The target is an MmcQ/YjbR family DNA-binding protein from Alphaproteobacteria.

Target sequence: MRLRVDHVPASPRTPVSRFVHRPLDGPFHSATQFEPPFPGPVAGKGHPFWVLEHRGHELHFASPEEIAHVIEVLGQRALPKPRALGAQQAAVNSHWLSRMDKAWLSWKVRQEIVRKLTEVLA

Starting nanobody, numbered sequentially along the chain: EVQLVESGGGLVQPGGSLTLSCAASGSTSGFLSMAWYRQAPGKKRELVAGILGRNLIVYADSVKGRFTISRDNAKNSVYLQMNSLRAEDTAVYYCAVKLTDDLDDRHWGQGTLVTVSS

Every structure and effect on binding described here was computed rather than measured.

The first step was Ser33→Glu in the binder's CDR1, where the serine hydrogen-bonded to the backbone of target Leu121. The change was predicted to destabilize the complex severely, and the starting design remained the parent. The variant could not be placed reliably on the target. A long, charged side chain probably fits poorly where a small hydroxyl meets the backbone.

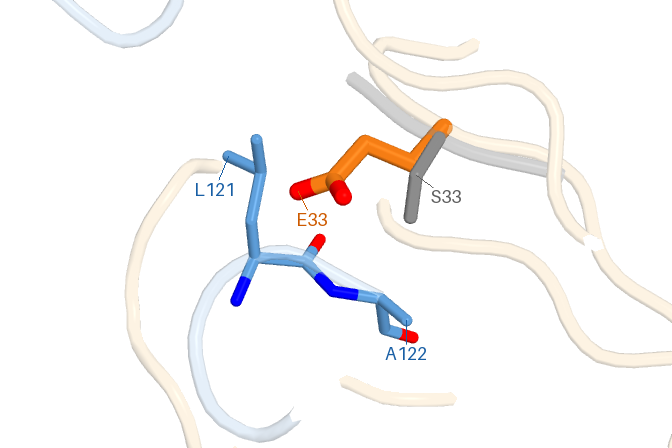
Ser33→Glu laid onto the parent's pose, with the old side chain in gray, the new one in orange, and target Leu121 and Ala122 in blue. Here and below, any dashes link polar atoms that lie close in one sampled model; the text follows the consensus of the predictions, so the two can differ.

In CDR2, Arg54→Asn replaced a residue that had no consistent contact with the target. The modelled interface deteriorated, and arginine stayed. No dependable binding orientation emerged, a result the parent's contacts do not explain.

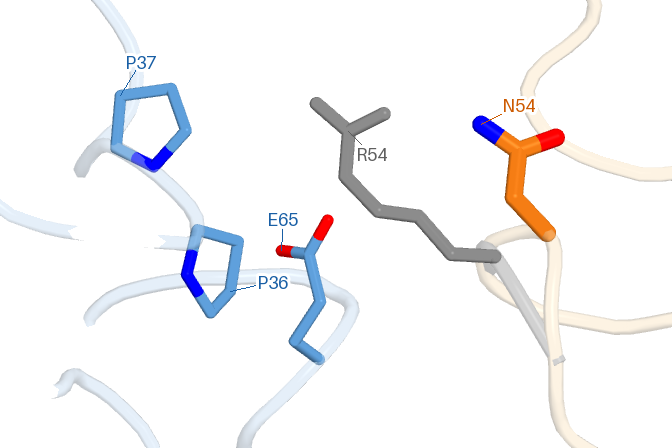
Arg54→Asn near target Pro36, Pro37 and Glu65.

Lys98→Phe altered a CDR3 residue that lay against target Leu121 and Ala122. The predicted loss was large, and the change was dropped. The binder's position became uncertain, perhaps because a rigid ring could not follow the path of the slender, positively charged lysine.

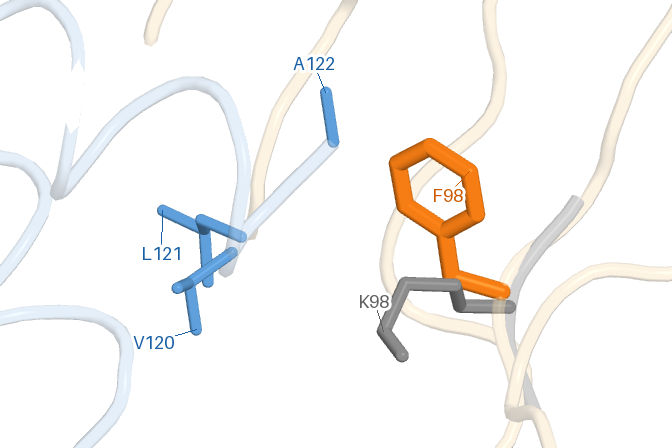
Lys98→Phe laid onto the parent's pose, beside target Val120, Leu121 and Ala122.

Ser33→Asp returned to the serine that bonded to the backbone of target Leu121. The modelled interface deteriorated sharply, so serine was kept. As with glutamate, no reliable complex was found. Since the shorter acid also failed, negative charge near the target's backbone oxygens may matter more than length.

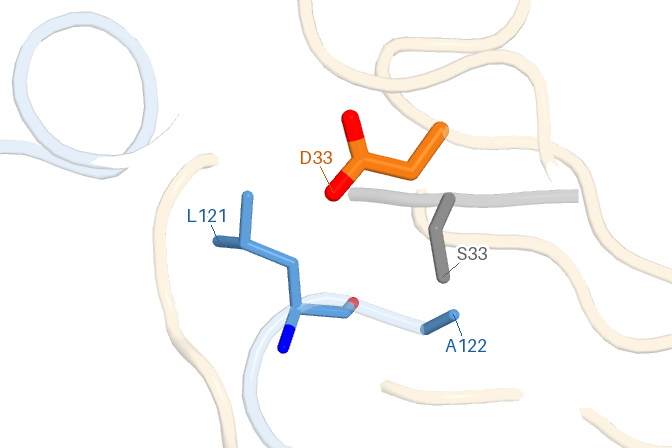
Ser33→Asp beside target Leu121 and Ala122.

The next step combined Leu52→Tyr in CDR2 with Arg106→Tyr in CDR3. The leucine rested on target Leu121 and Ala122, while the arginine hydrogen-bonded to the backbone of target Glu119 and Ala122. The pair brought a large predicted loss and was discarded. The variant had no well-defined placement. Either ring might have crowded this end of the target, but their effects could not be separated.

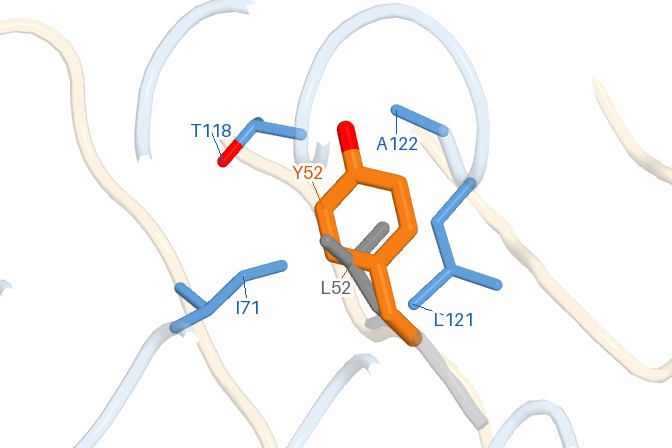
Leu52→Tyr laid onto the parent's pose, with target Ile71, Thr118, Leu121 and Ala122.

Leu52→Met changed only the leucine lying on target Leu121 and Ala122. Predicted stability was essentially unchanged, and the parent was retained. Methionine kept both contacts and reached target Thr118, while binder Lys98 gained a hydrogen bond to the backbone of target Val120. A flexible hydrophobic chain apparently served as well as leucine, with no clear benefit from the added contacts.

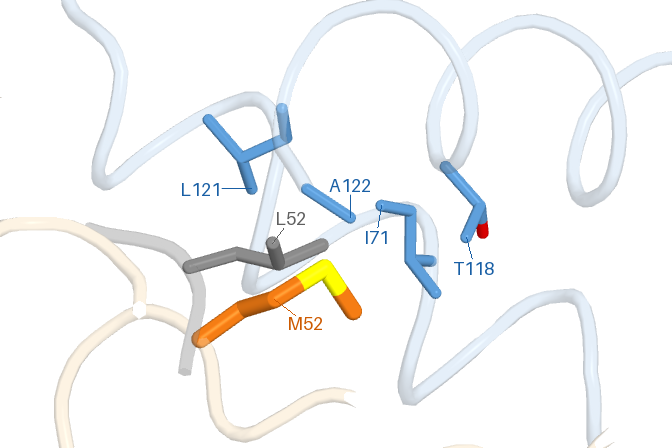
Leu52→Met among target Ile71, Thr118, Leu121 and Ala122.

In CDR3, Asp101→Tyr replaced an acid with no regular partner on the target. This was predicted to stabilize the complex, and the variant became the parent. The tyrosine lay against target Trp50 and Pro64, although binder Leu32 lost touch with that proline. Nearby, binder Asp102 formed a salt bridge with target Lys45, and binder Leu103 met target Leu3 and Arg4. Aromatic rings pack well against tryptophan and proline, so covering this nonpolar patch probably supplied the gain.

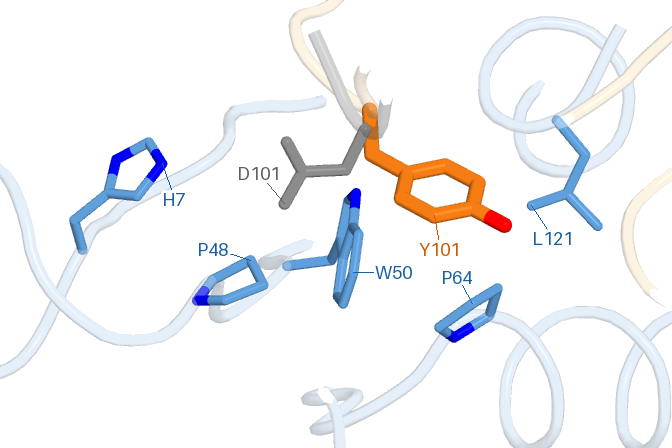
Asp101→Tyr with target His7, Pro48, Trp50, Pro64 and Leu121.

Ser29→Phe in CDR1 was then paired with Arg54→Gly. The serine had no lasting target contact, but in the new parent the arginine formed a salt bridge with target Glu35 and touched Pro36. There was no clear predicted gain or loss, and neither change was kept. Neither new residue engaged the target, though binder Leu52 reached target Thr118 and binder Tyr101 reached target Val42. The phenylalanine seemingly had nothing to pack against.

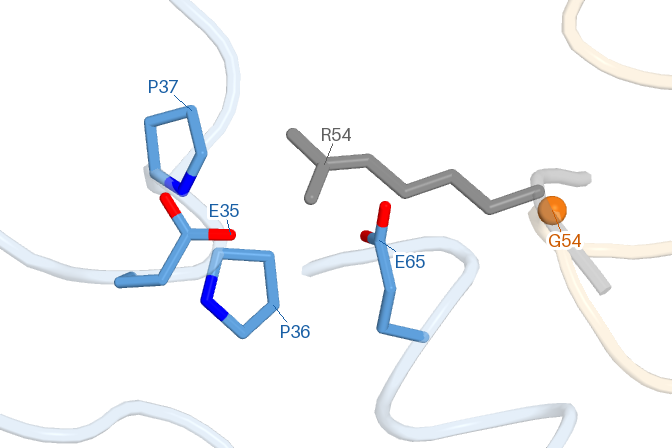
Arg54→Gly, from the paired change, near target Glu35, Pro36, Pro37 and Glu65.

Arg54→Gly alone removed the same side chain from target Glu35 and Pro36. The modelled interface was about as good as before, and the parent stood. Glycine supplied no replacement contact, which suggests that the salt bridge contributed little, as is common for ion pairs exposed to water.

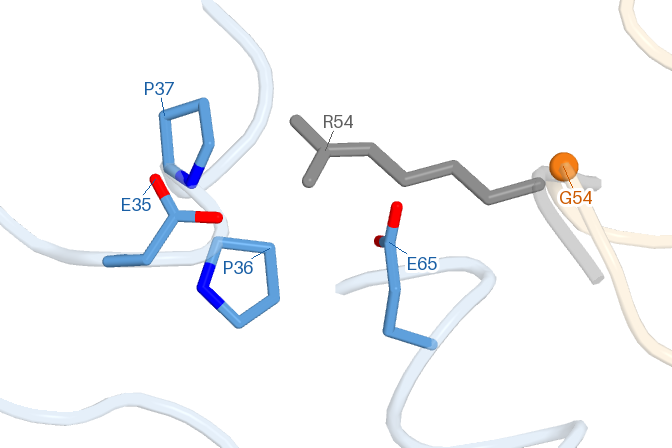
Arg54→Gly as a single change, near target Glu35, Pro36, Pro37 and Glu65.

Arg106→Asn shortened the residue that bonded to the backbone of target Glu119 and Ala122. The predicted effect was neutral, so arginine remained. Asparagine preserved the bond to Ala122, and binder Lys98 picked up contact with target Leu121. A polar group able to reach that backbone may be enough here, even without a charge.

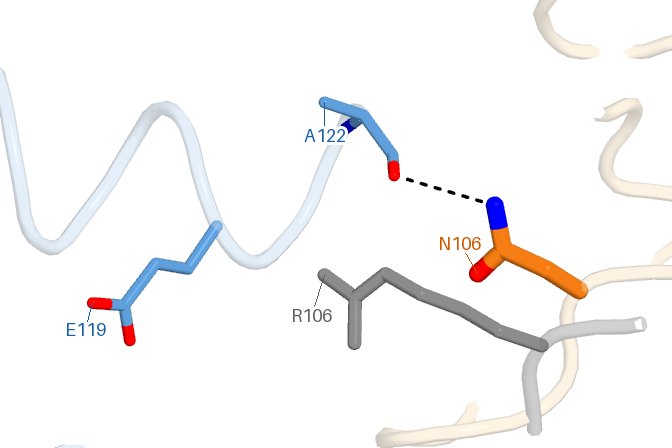
Arg106→Asn beside target Glu119 and Ala122.

Leu56→Val in CDR2 came together with Leu103→Met in CDR3. The first leucine touched Ala68, Ile71 and Glu72 on a target helix, and the second touched target Leu3, Arg4, Val5 and Val120. The modelled interface improved, and both changes were carried forward. Valine retained Ala68 and Glu72, while methionine lay on target Glu119 and Val120.

Elsewhere, binder Leu32 met target Pro64 and binder Lys98 met target Leu121. Binder Tyr101 exchanged its Pro64 contact for a hydrogen bond to target His7, and binder Asp102 lost its salt bridge. The loops may have settled more comfortably against the helices, but neither change can be credited alone.

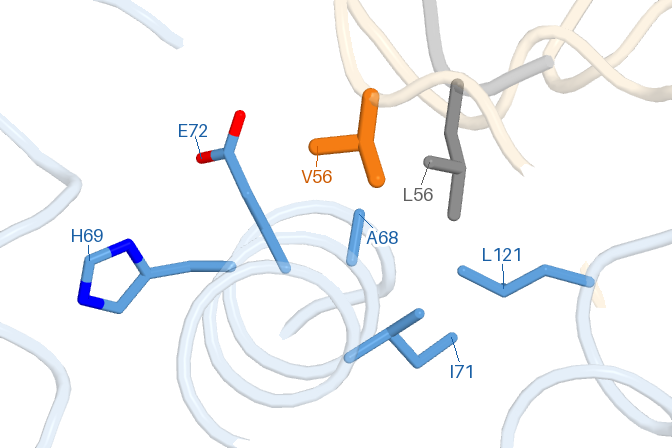
Leu56→Val with target Ala68, His69, Ile71, Glu72 and Leu121.

Gly53→Ile added a side chain at a CDR2 position that had made no persistent target contact. The result was a predicted gain, making this variant the parent. Isoleucine covered target Pro64, Glu65 and Ala68, probably filling vacant space along the helix with nonpolar bulk. Binder Arg54 now leaned on target Glu65, binder Lys98 touched target Ala122, and framework Asp61 hydrogen-bonded to target Gln111. The contacts of binder Leu32 with Pro64 and binder Tyr101 with His7 disappeared.

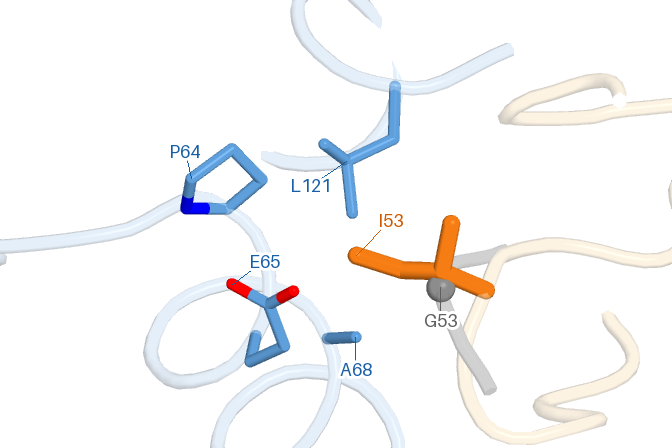
Gly53→Ile with target Pro64, Glu65, Ala68 and Leu121.

Lys98→Arg exchanged one basic residue for another against target Leu121 and Ala122. The modelled interface neither improved nor deteriorated appreciably, and lysine stayed. Arginine touched Ala122 and bonded to its backbone but left Leu121, while binder Met103 lost target Glu119. Taken with the phenylalanine result, this suggests that the position suits a flexible, positive side chain.

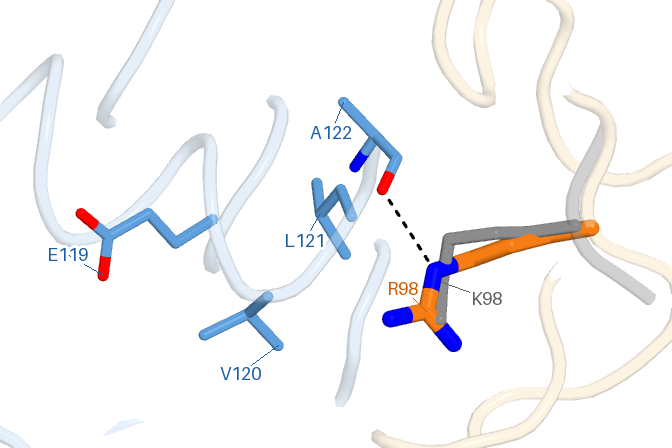
Lys98→Arg beside target Glu119, Val120, Leu121 and Ala122.

Met103→Ile put a branched residue where methionine lay across target Glu119 and Val120. Predicted stability hardly moved, and the parent was kept. Isoleucine only grazed Glu119, while binder Tyr101 gained contact with target Leu121. Either these differences offset each other, or the methionine's packing mattered little.

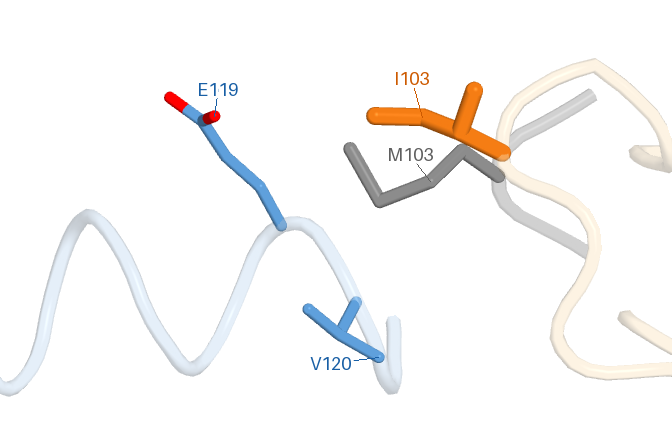
Met103→Ile beside target Glu119 and Val120.

Another step joined Ile53→Lys with Tyr101→Leu. The isoleucine contacted target Pro64, Glu65 and Ala68, and in this parent the tyrosine contacted target Trp50 and Pro64. Together the changes were predicted to destabilize the complex greatly, and both were rejected.

The binder shifted, leaving lysine without a steady partner and placing leucine on target Pro64, Glu65, Ala68 and Leu121, away from Trp50. Binder Ala35 and Val58 met target Ala122 and Thr118, respectively, but binder Leu52, Arg54 and Val56 each gave up packing. Leucine seems to have taken over the isoleucine's patch at the expense of the wider fit, though the loss cannot be assigned to one change.

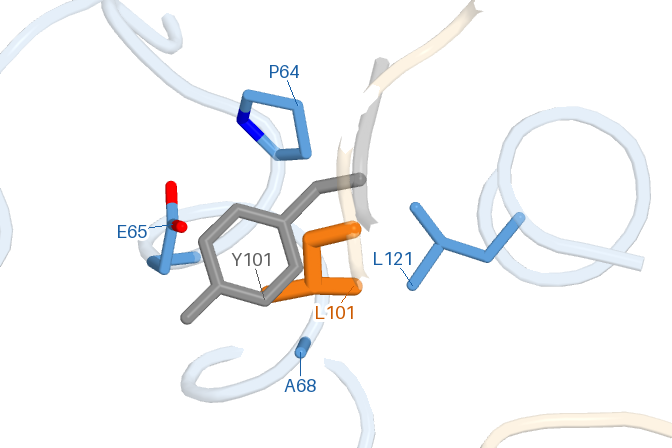
Tyr101→Leu with the parent laid onto the variant's pose, near target Pro64, Glu65, Ala68 and Leu121.

Val56→Ile was made alongside Arg106→Phe. The valine sat on target Ala68 and Glu72, and the arginine bonded to the backbone of target Glu119 and Ala122. A large predicted loss followed, leaving the parent in place. Isoleucine kept the valine's contacts, whereas phenylalanine made no stable ones. Binder Arg54 and Met103 lost target Glu65 and Glu119, respectively, although binder Tyr101 reached target Leu121. The missing backbone bonds are the likelier cause, consistent with the asparagine and tyrosine variants at position 106, but neither ring was tested alone.

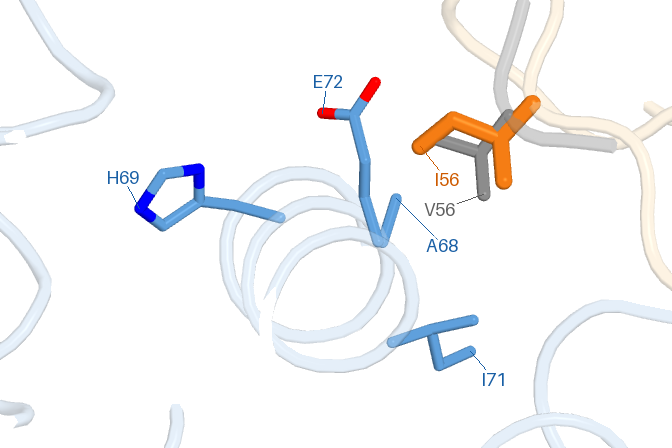
Val56→Ile beside target Ala68, His69, Ile71 and Glu72.

Arg54→Glu and Val58→Asn both fell in CDR2, where the arginine rested on target Glu65 and the valine brushed target Ile71 and Thr118. The modelled interface deteriorated severely, and the pair was set aside. The new glutamate lay close to the like charge of Glu65, and asparagine packed against Thr118. Binder Asp61 lost its bond to target Gln111, and binder Lys98 lost target Leu121. Since glycine had been tolerated at position 54 in an earlier parent, repulsion is more plausible than a need for arginine, though the asparagine may also have contributed.

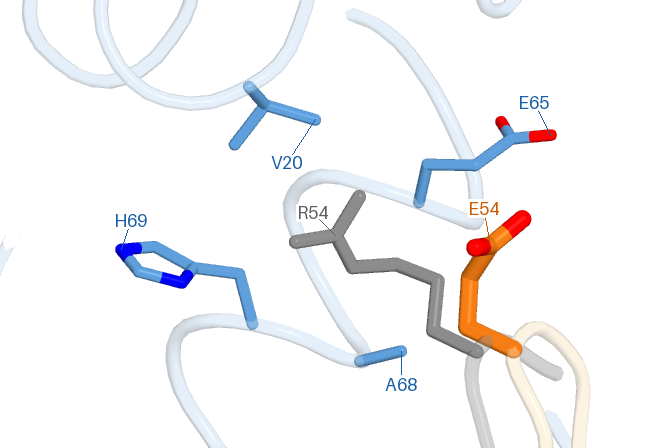
Arg54→Glu with target Val20, Glu65, Ala68 and His69.

The best design overall carried Gly53→Ile, Leu56→Val, Asp101→Tyr and Leu103→Met. Its interface was modelled with confidence, and its predicted gain over the start was large.

Its sequence: EVQLVESGGGLVQPGGSLTLSCAASGSTSGFLSMAWYRQAPGKKRELVAGILIRNVIVYADSVKGRFTISRDNAKNSVYLQMNSLRAEDTAVYYCAVKLTYDMDDRHWGQGTLVTVSS

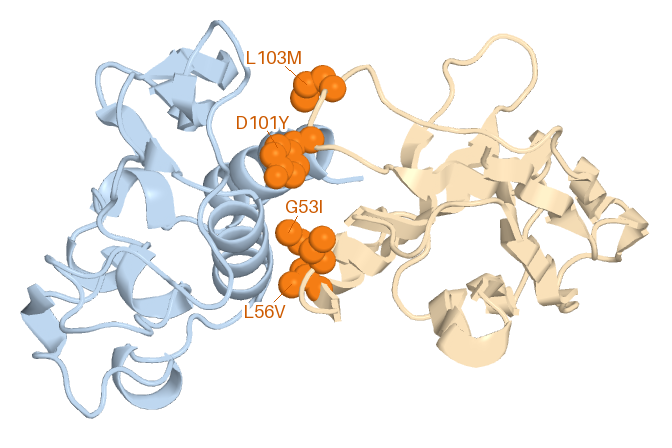
The whole final complex, with the target in pale blue, the binder in pale orange, and side chains that differ from the start as orange spheres.

The predictions favor a binder that surrounds target Leu121 and Ala122 with both hydrogen bonds and packing. Binder Ser33, Tyr37 and Arg106 bonded to the backbone of this segment, while Leu47, Leu52 and Lys98 packed around it. The preferred side chains were a small hydroxyl at 33, leucine or methionine at 52, a flexible base at 98, and a hydrogen-bond donor at 106.

Beyond this anchor, the models favor covering target Trp50 and the helix from Pro64 to Glu72, with an aromatic ring at binder position 101 and a branched hydrophobic residue at 53. Valine at 56 and methionine at 103 were favored as a pair, and 103 also accepted isoleucine.

The predictions argue against acids at binder position 33, phenylalanine at 98 and, in the starting design, asparagine at 54. Less certainly, because the changes came in pairs, they also disfavor aromatic rings at 52 or 106, lysine at 53 with leucine at 101, and an acid at 54 beside target Glu65.